Shaping a minibinder against a DUF3024 family protein

A tryptophan stands at one end of the site on this target, a DUF3024 family protein from Paraperlucidibaca, shown here as what may be a single domain. Around it, strands and loops present a mixture of hydrophobic, polar and charged groups to a helical minibinder of 94 residues. All structures and changes in binding described here are computed from predicted interfaces, and none is measured.

Target sequence: MMDSRLQTRVKDHLDVLMADIRPQPSERKNHDFSYRLSEALFIIEKQEPHENSDVITSTPLVKVLHLEEPEAWALYVLNDESNWQAYETTSTAADLAQALVAVRSIIASKASEQLIGDNV

Starting binder: NRRELAEEVQDLLFEIYMLPDEEQDETMEELLRELGIDPEEIQGYSEEEIEALQEEVFEILDELGFIPKQRRQVFALIKKYIRRERRRRRRRRQ

A model of the two together, with the target as the first chain:
Amino acid sequence: MMDSRLQTRVKDHLDVLMADIRPQPSERKNHDFSYRLSEALFIIEKQEPHENSDVITSTPLVKVLHLEEPEAWALYVLNDESNWQAYETTSTAADLAQALVAVRSIIASKASEQLIGDNV
Amino acid sequence: NRRELAEEVQDLLFEIYMLPDEEQDETMEELLRELGIDPEEIQGYSEEEIEALQEEVFEILDELGFIPKQRRQVFALIKKYIRRERRRRRRRRQ
Repeated sequence: MMDSRLQTRVKDHLDVLMADIRPQPSERKNHDFSYRLSEALFIIEKQEPHENSDVITSTPLVKVLHLEEPEAWALYVLNDESNWQAYETTSTAADLAQALVAVRSIIASKASEQLIGDNV
Repeated sequence: NRRELAEEVQDLLFEIYMLPDEEQDETMEELLRELGIDPEEIQGYSEEEIEALQEEVFEILDELGFIPKQRRQVFALIKKYIRRERRRRRRRRQ
């Protein structure tokens, strides 16, 4: 589990990530990003509004689990069966910076899927 | 009200997604009760009844503001819960 010092450092990095990936304020009603952080892990979420509701709902995209001894960061992507699948390109990262590079790659990949559309 | 229910369902889903599968059941039961579904009753459902449950869950989640992809993800969680609980009950009998 992450101590409070590590959690603060992770939060700071996640705040920078959000600043980089969130759309312009005028577009945030169409989609946005957020994160949730616990002592064990963090999850990046995509927010997509329902056209007839003022409730904003979120879809998890990537989960990053903090491992101890030795410290590592395990990366997972949510599949269509709501199972967390190890990210095959980078299933573990040795440090937070490497984990966040992988996170950015996952987010960019998911953005491309949105543009192509959902066939179901 | 609808907004409060949607927010509660979202908080429960977040908690579920943060947990390993084997630790999700208690929170999944709470989620089902918030949706008006009895977790004990669905354990005895046939495949036909599970299909009917999906239609009911999709209707509820649509009213709460979930888009089609999210509704499918939530129902996938429910099916996994049913499978885990059925497996656990079989083991207790042995």

The binder meets the target through helix 1, helix 5, and a stretch comprising the end of helix 4 and the following loop. Every substitution is made in the binder. Each variant is built on, and compared with, the best design so far, called the reference.

The first variant, D62E, lengthens a helix 4 aspartate that hydrogen bonds to target H50. The change is predicted to be neutral, and the reference stays. Glutamate makes no steady contact with the target, which suggests that this hydrogen bond contributes little.

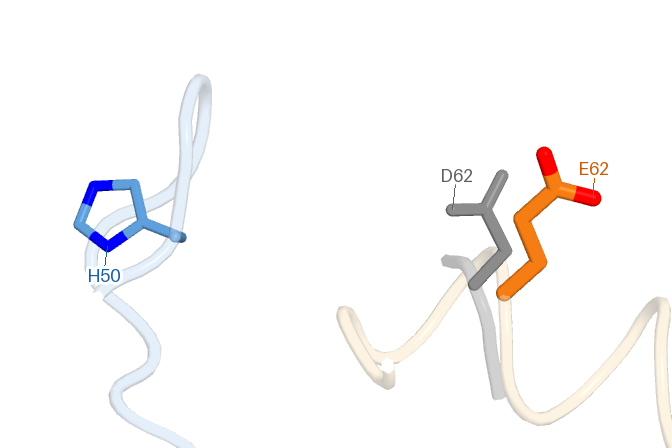
D62E beside target H50, with the old side chain gray, the new one orange and target residues blue. The close-ups each come from a single predicted structure, whose polar contacts are dashed; the text goes by what most predictions agree on, which may be fewer bonds.

Q10L replaces a helix 1 glutamine that rests against target T57 and hydrogen bonds to the backbone of I56 and S58. Computed binding goes down sharply, and the model cannot place the binder with confidence. Leucine has no polar group, so it probably leaves that strand's backbone without a partner.

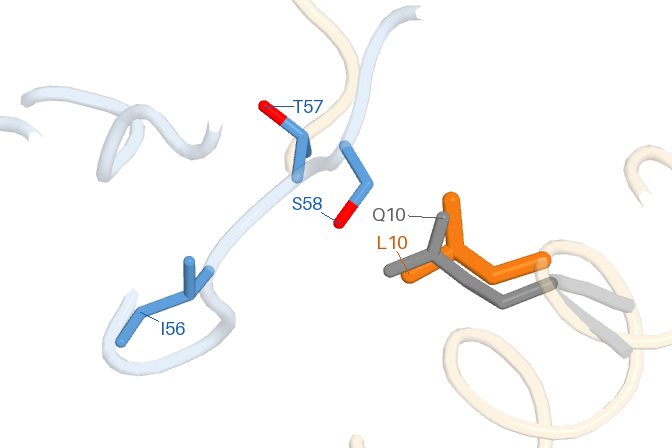
Q10L with target I56, T57 and S58.

In helix 5, L77K substitutes lysine for a leucine lying against target S82. The variant is far less likely to bind, by the model, and has no dependable bound structure. Although serine is polar, this spot may need a hydrophobic neighbor, and covering a charge would be costly.

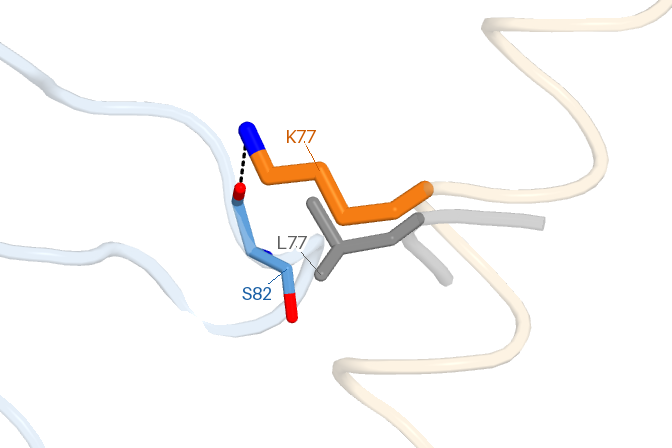
L77K with target S82.

Q10M puts methionine in place of the glutamine that bonds to the target backbone at I56 and S58. Predicted affinity falls. Methionine lies against T57 and S58 without hydrogen bonding, while binder M18 loses contact with target S38, and binder I67 with target H50. Flexibility may help it fit better than leucine, but packing apparently cannot replace the amide.

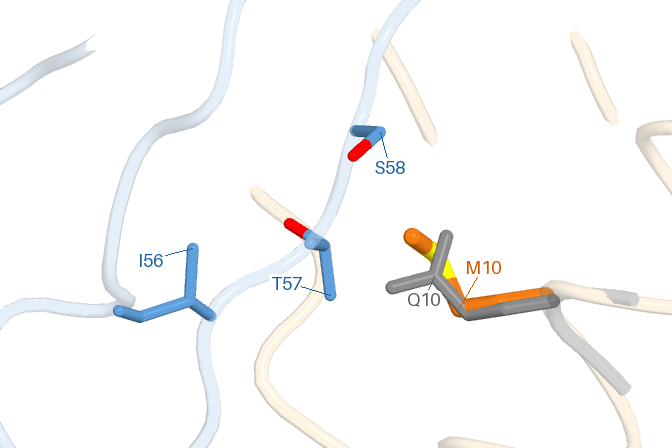
Q10M with target I56, T57 and S58.

L77N exchanges the leucine against target S82 for a neutral amide of similar size. This is predicted to be strongly deleterious, and no reliable binding mode emerges. Since asparagine and lysine both fare poorly, the common cause is probably the loss of leucine's hydrophobic surface.

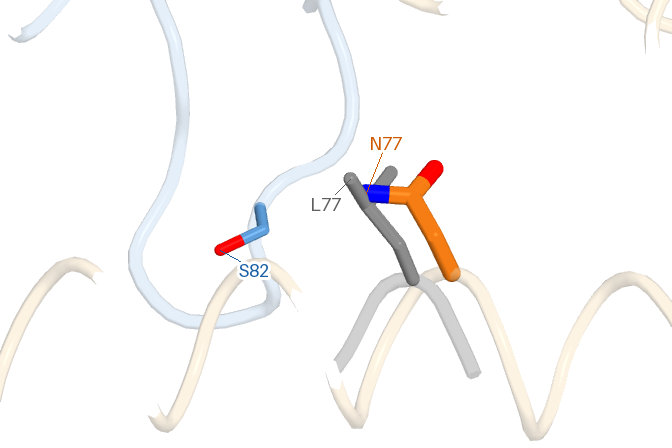
L77N with target S82.

Q70Y+Q73V alters two glutamines in helix 5. Q70 hydrogen bonds to target T57 and T59, and Q73 uses its own backbone to bond to target S82. Computed binding drops steeply, leaving the binder's placement uncertain. Tyrosine may be too bulky for the threonines, and β-branched valine suits helices poorly, but the two effects cannot be separated.

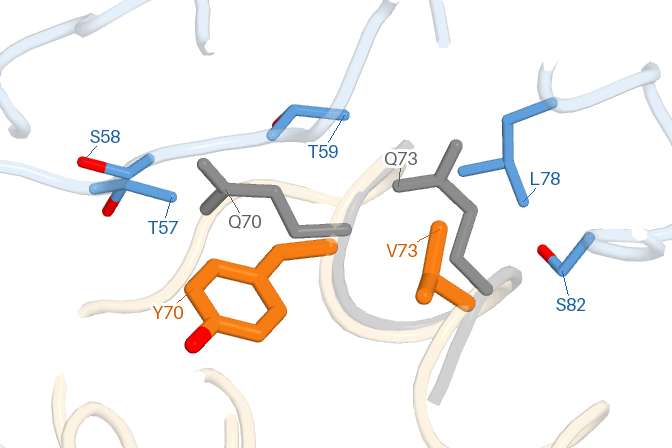
Q70Y+Q73V with target T57, S58, T59, L78 and S82.

G65N adds a side chain to a loop glycine that only grazes target H50, S53 and T57. Predicted affinity falls a long way. Asparagine touches H50 and hydrogen bonds to S53, but binder D62 and I67 both lose their contacts with H50. The loop may depend on glycine's small size or backbone freedom, so an added hydrogen bond need not be a gain.

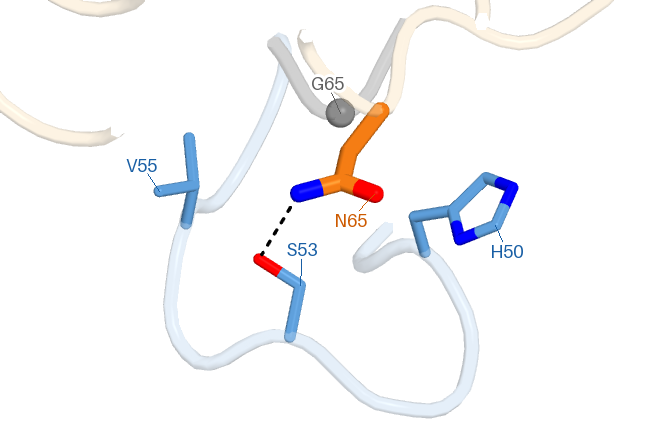
G65N with target H50, S53 and V55.

F14M+R72M replaces a helix 1 phenylalanine that leans on target R36 and a helix 5 arginine with no steady target contact. Computed binding goes up, and this variant becomes the reference. M14 reaches target I43 and E45 as well as R36, while M72 stays clear of the target. Binder M18 also gains R36, and binder Q10 settles against S58 while giving up its bond to I56. A flexible chain at 14 plausibly fits better than a ring, though neither substitution is tested alone.

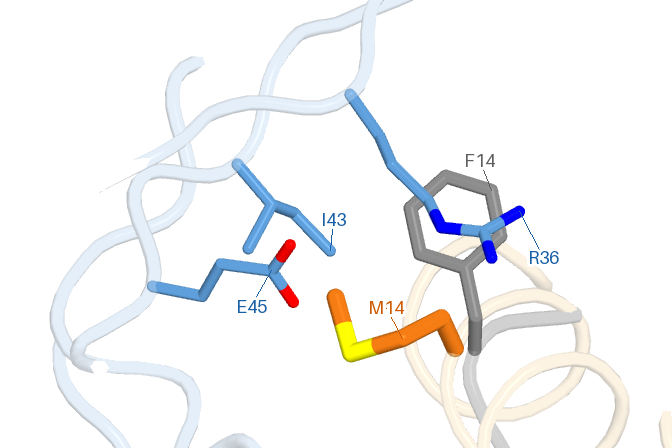
F14M with target R36, I43 and E45.

Y17F removes the hydroxyl from a helix 1 tyrosine that lies against target P60, L78 and W84 and bonds through its backbone to W84. The variant is much less likely to bind, by the model. Phenylalanine keeps all these contacts, so they do not explain the result. Farther away, binder D62 loses its bond to H50, F66 leaves T57, and Q70 touches T57 without bonding to it, hinting that the hydroxyl helps set the binder's position.

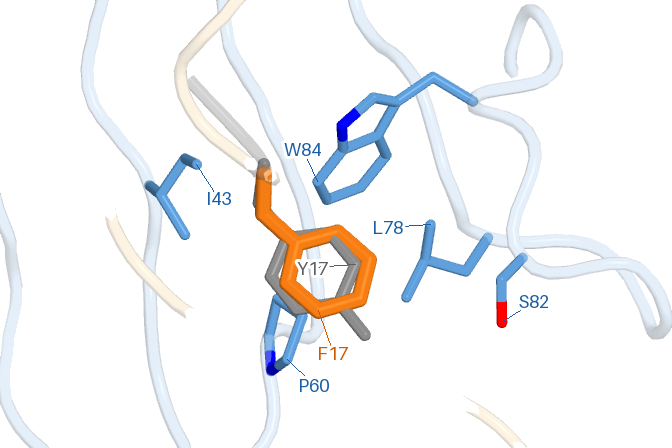
Y17F with target I43, P60, L78, S82 and W84.

K80Y changes a helix 5 lysine that hydrogen bonds to the backbone of target S82 and both touches and bonds to N83. The substitution is predicted to be highly deleterious, with no trustworthy complex. A rigid ring probably cannot reproduce the reach of lysine's amino group, and the positive charge may also suit nearby target D80 and E81.

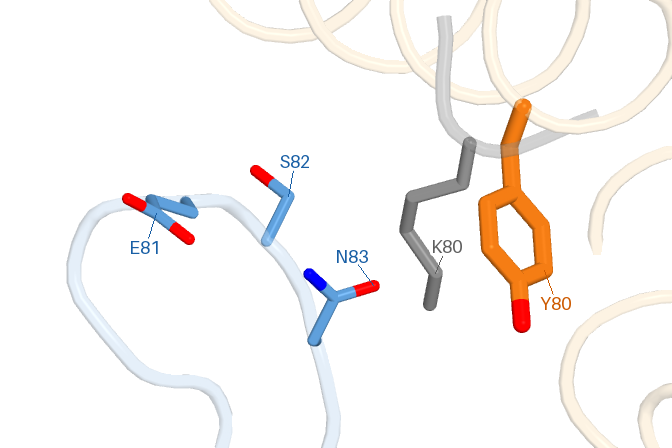
K80Y with target E81, S82 and N83.

Q10N shortens the glutamine that now lies against target T57 and S58 and bonds to the S58 backbone. Predicted affinity rises, and the substitution joins the reference. Asparagine keeps the T57 contact and the backbone bond, and adds a bond to the S58 side chain. Binder M14 gains S58, although Y17 no longer rests on W84. Together with the leucine and methionine variants, this suggests that the position needs an amide, with the shorter one better placed.

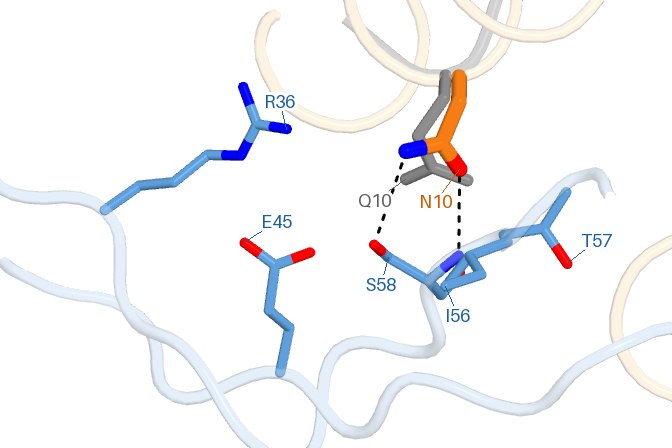
Q10N with target R36, E45, I56, T57 and S58.

F66Y+A76P changes a loop phenylalanine against target T57 and a helix 5 alanine against target E81. Computed binding is essentially unchanged, so neither is kept. Both new residues retain those contacts. Binder I67 regains H50 and Q70 bonds to the T57 backbone, while D62 loses its bond to H50. Proline usually strains a helix, but the pair appears tolerated, possibly through offsetting effects.

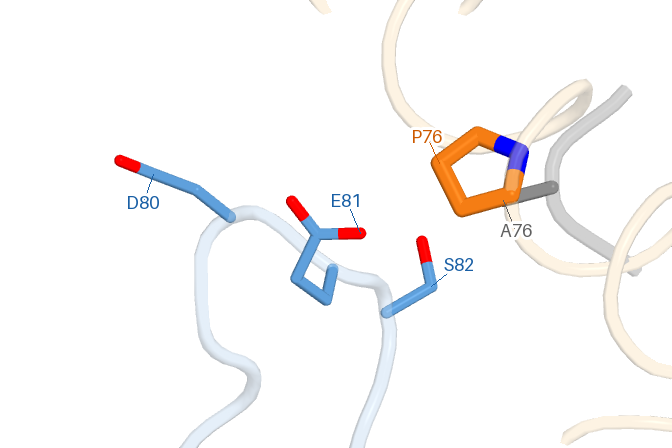
A76P with target D80, E81 and S82.

Q70R places arginine where glutamine hydrogen bonds to target T57 and T59. Computed binding goes down heavily. Arginine bonds to the S58 backbone instead of the threonines, and binder D62 loses its bond to H50, though Y17 returns to W84. The longer side chain seems to overshoot its partners, in keeping with the earlier variant carrying a bulky tyrosine here.

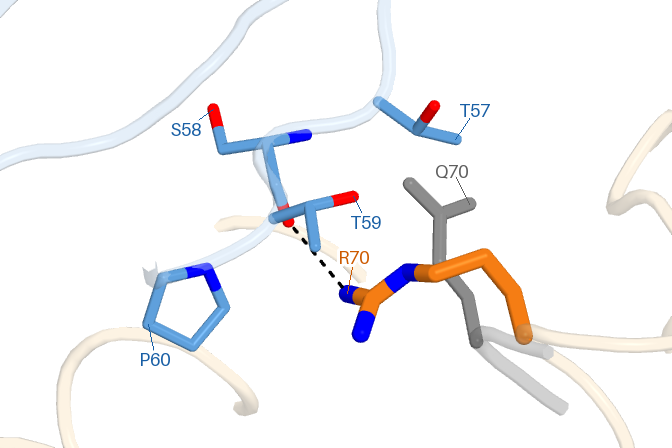
Q70R with target T57, S58, T59 and P60.

A76G removes the methyl group that meets target E81. The binder is less likely to bind, by the model. Glycine merely brushes S82, and a new contact between binder Q73 and target L78 does not compensate. Alanine and proline both offer carbon to E81, so losing that surface, perhaps along with some helix rigidity, is the likely cost.

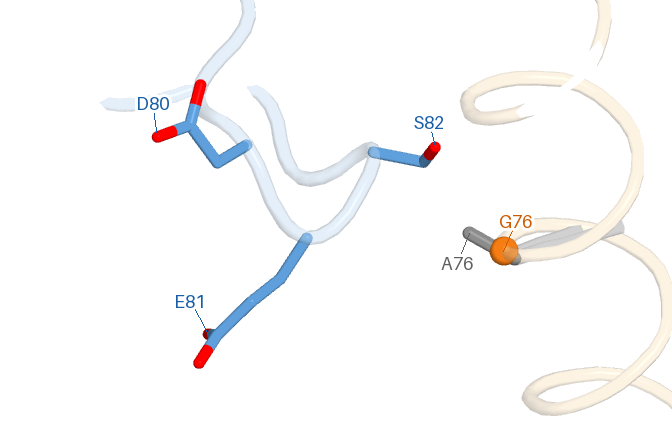
A76G with target D80, E81 and S82.

Q73L replaces the glutamine whose only steady contact is a bond from its backbone to target S82. The substitution is predicted to be beneficial and is carried forward. Leucine preserves that bond and settles against target L78 and D80. Binder Y17 now rests on W84 and hydrogen bonds to S82, a possible role for its hydroxyl. Leucine probably extends the hydrophobic cluster around L78, which also cautions against blaming nonpolar character at 73 for the Q70Y+Q73V result.

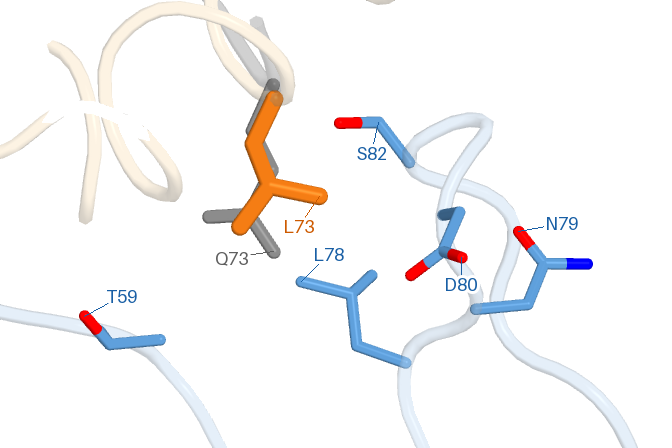
Q73L with target T59, L78, N79, D80 and S82.

R3V changes a helix 1 arginine that paired with target D54 in the starting design but now only touches V55. Predicted affinity holds level, and the reference is retained. Valine also touches V55, so modest packing seems sufficient at this edge.

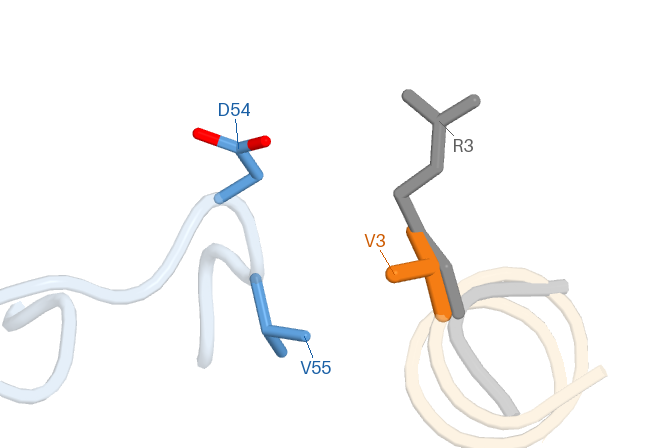
R3V with target D54 and V55.

D11W puts tryptophan in place of a helix 1 aspartate that forms a salt bridge with target R36. The model finds it about as likely to bind, and it is not adopted. The ring scarcely reaches R36, binder M18 loses target L37, and binder R3 pairs again with target D54. The original salt bridge may be worth little, or the recovered one may offset its loss.

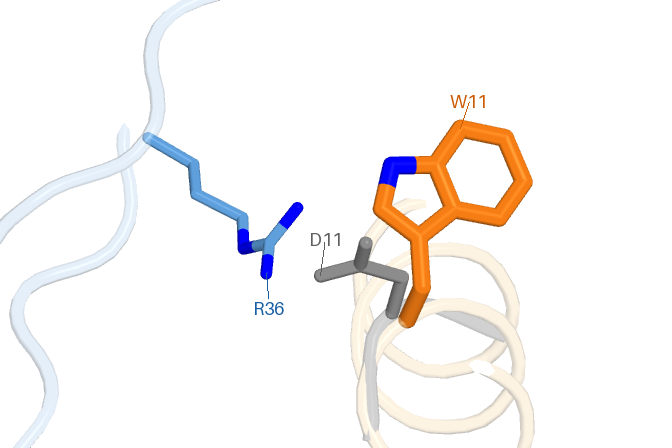
D11W with target R36.

The best design carries Q10N+F14M+R72M+Q73L. Its modelled interface is confident, and its predicted binding is far better than that of the starting design.

Final binder: NRRELAEEVNDLLMEIYMLPDEEQDETMEELLRELGIDPEEIQGYSEEEIEALQEEVFEILDELGFIPKQRMLVFALIKKYIRRERRRRRRRRQ

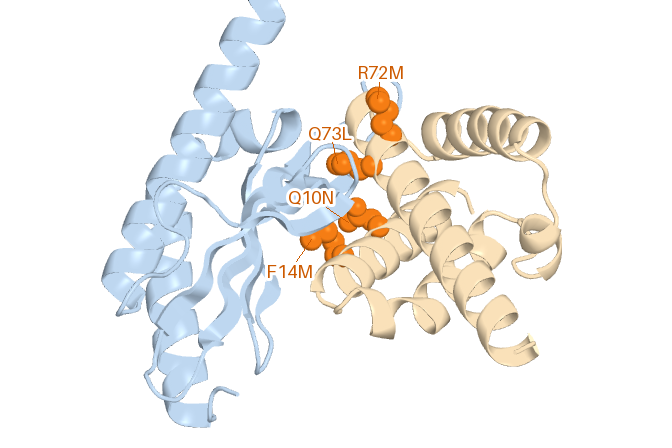
The final complex, with the target pale blue, the binder pale orange and side chains that differ from the start as orange spheres.

The predictions favor amides facing the target strand from T57 to T59, with asparagine at binder position 10 and glutamine at 70. They favor tyrosine at 17 and leucine at 73 around target L78, with the tyrosine also reaching P60 and W84. Methionines at 14 and 18 cover the surface near target R36, although the evidence for 14 comes from a paired change and 18 is never varied. Along target E81 to N83, the preference is for a small side chain at 76, leucine at 77 and lysine at 80.

The charge pairs at binder positions 3 and 11 and the hydrogen bond from 62 appear individually dispensable. On these predictions, a designer should avoid nonpolar residues at 10, large ones at 70, polar ones at 77, glycine at 76 and an aromatic ring at 80, and should leave both G65 and the hydroxyl of Y17 in place.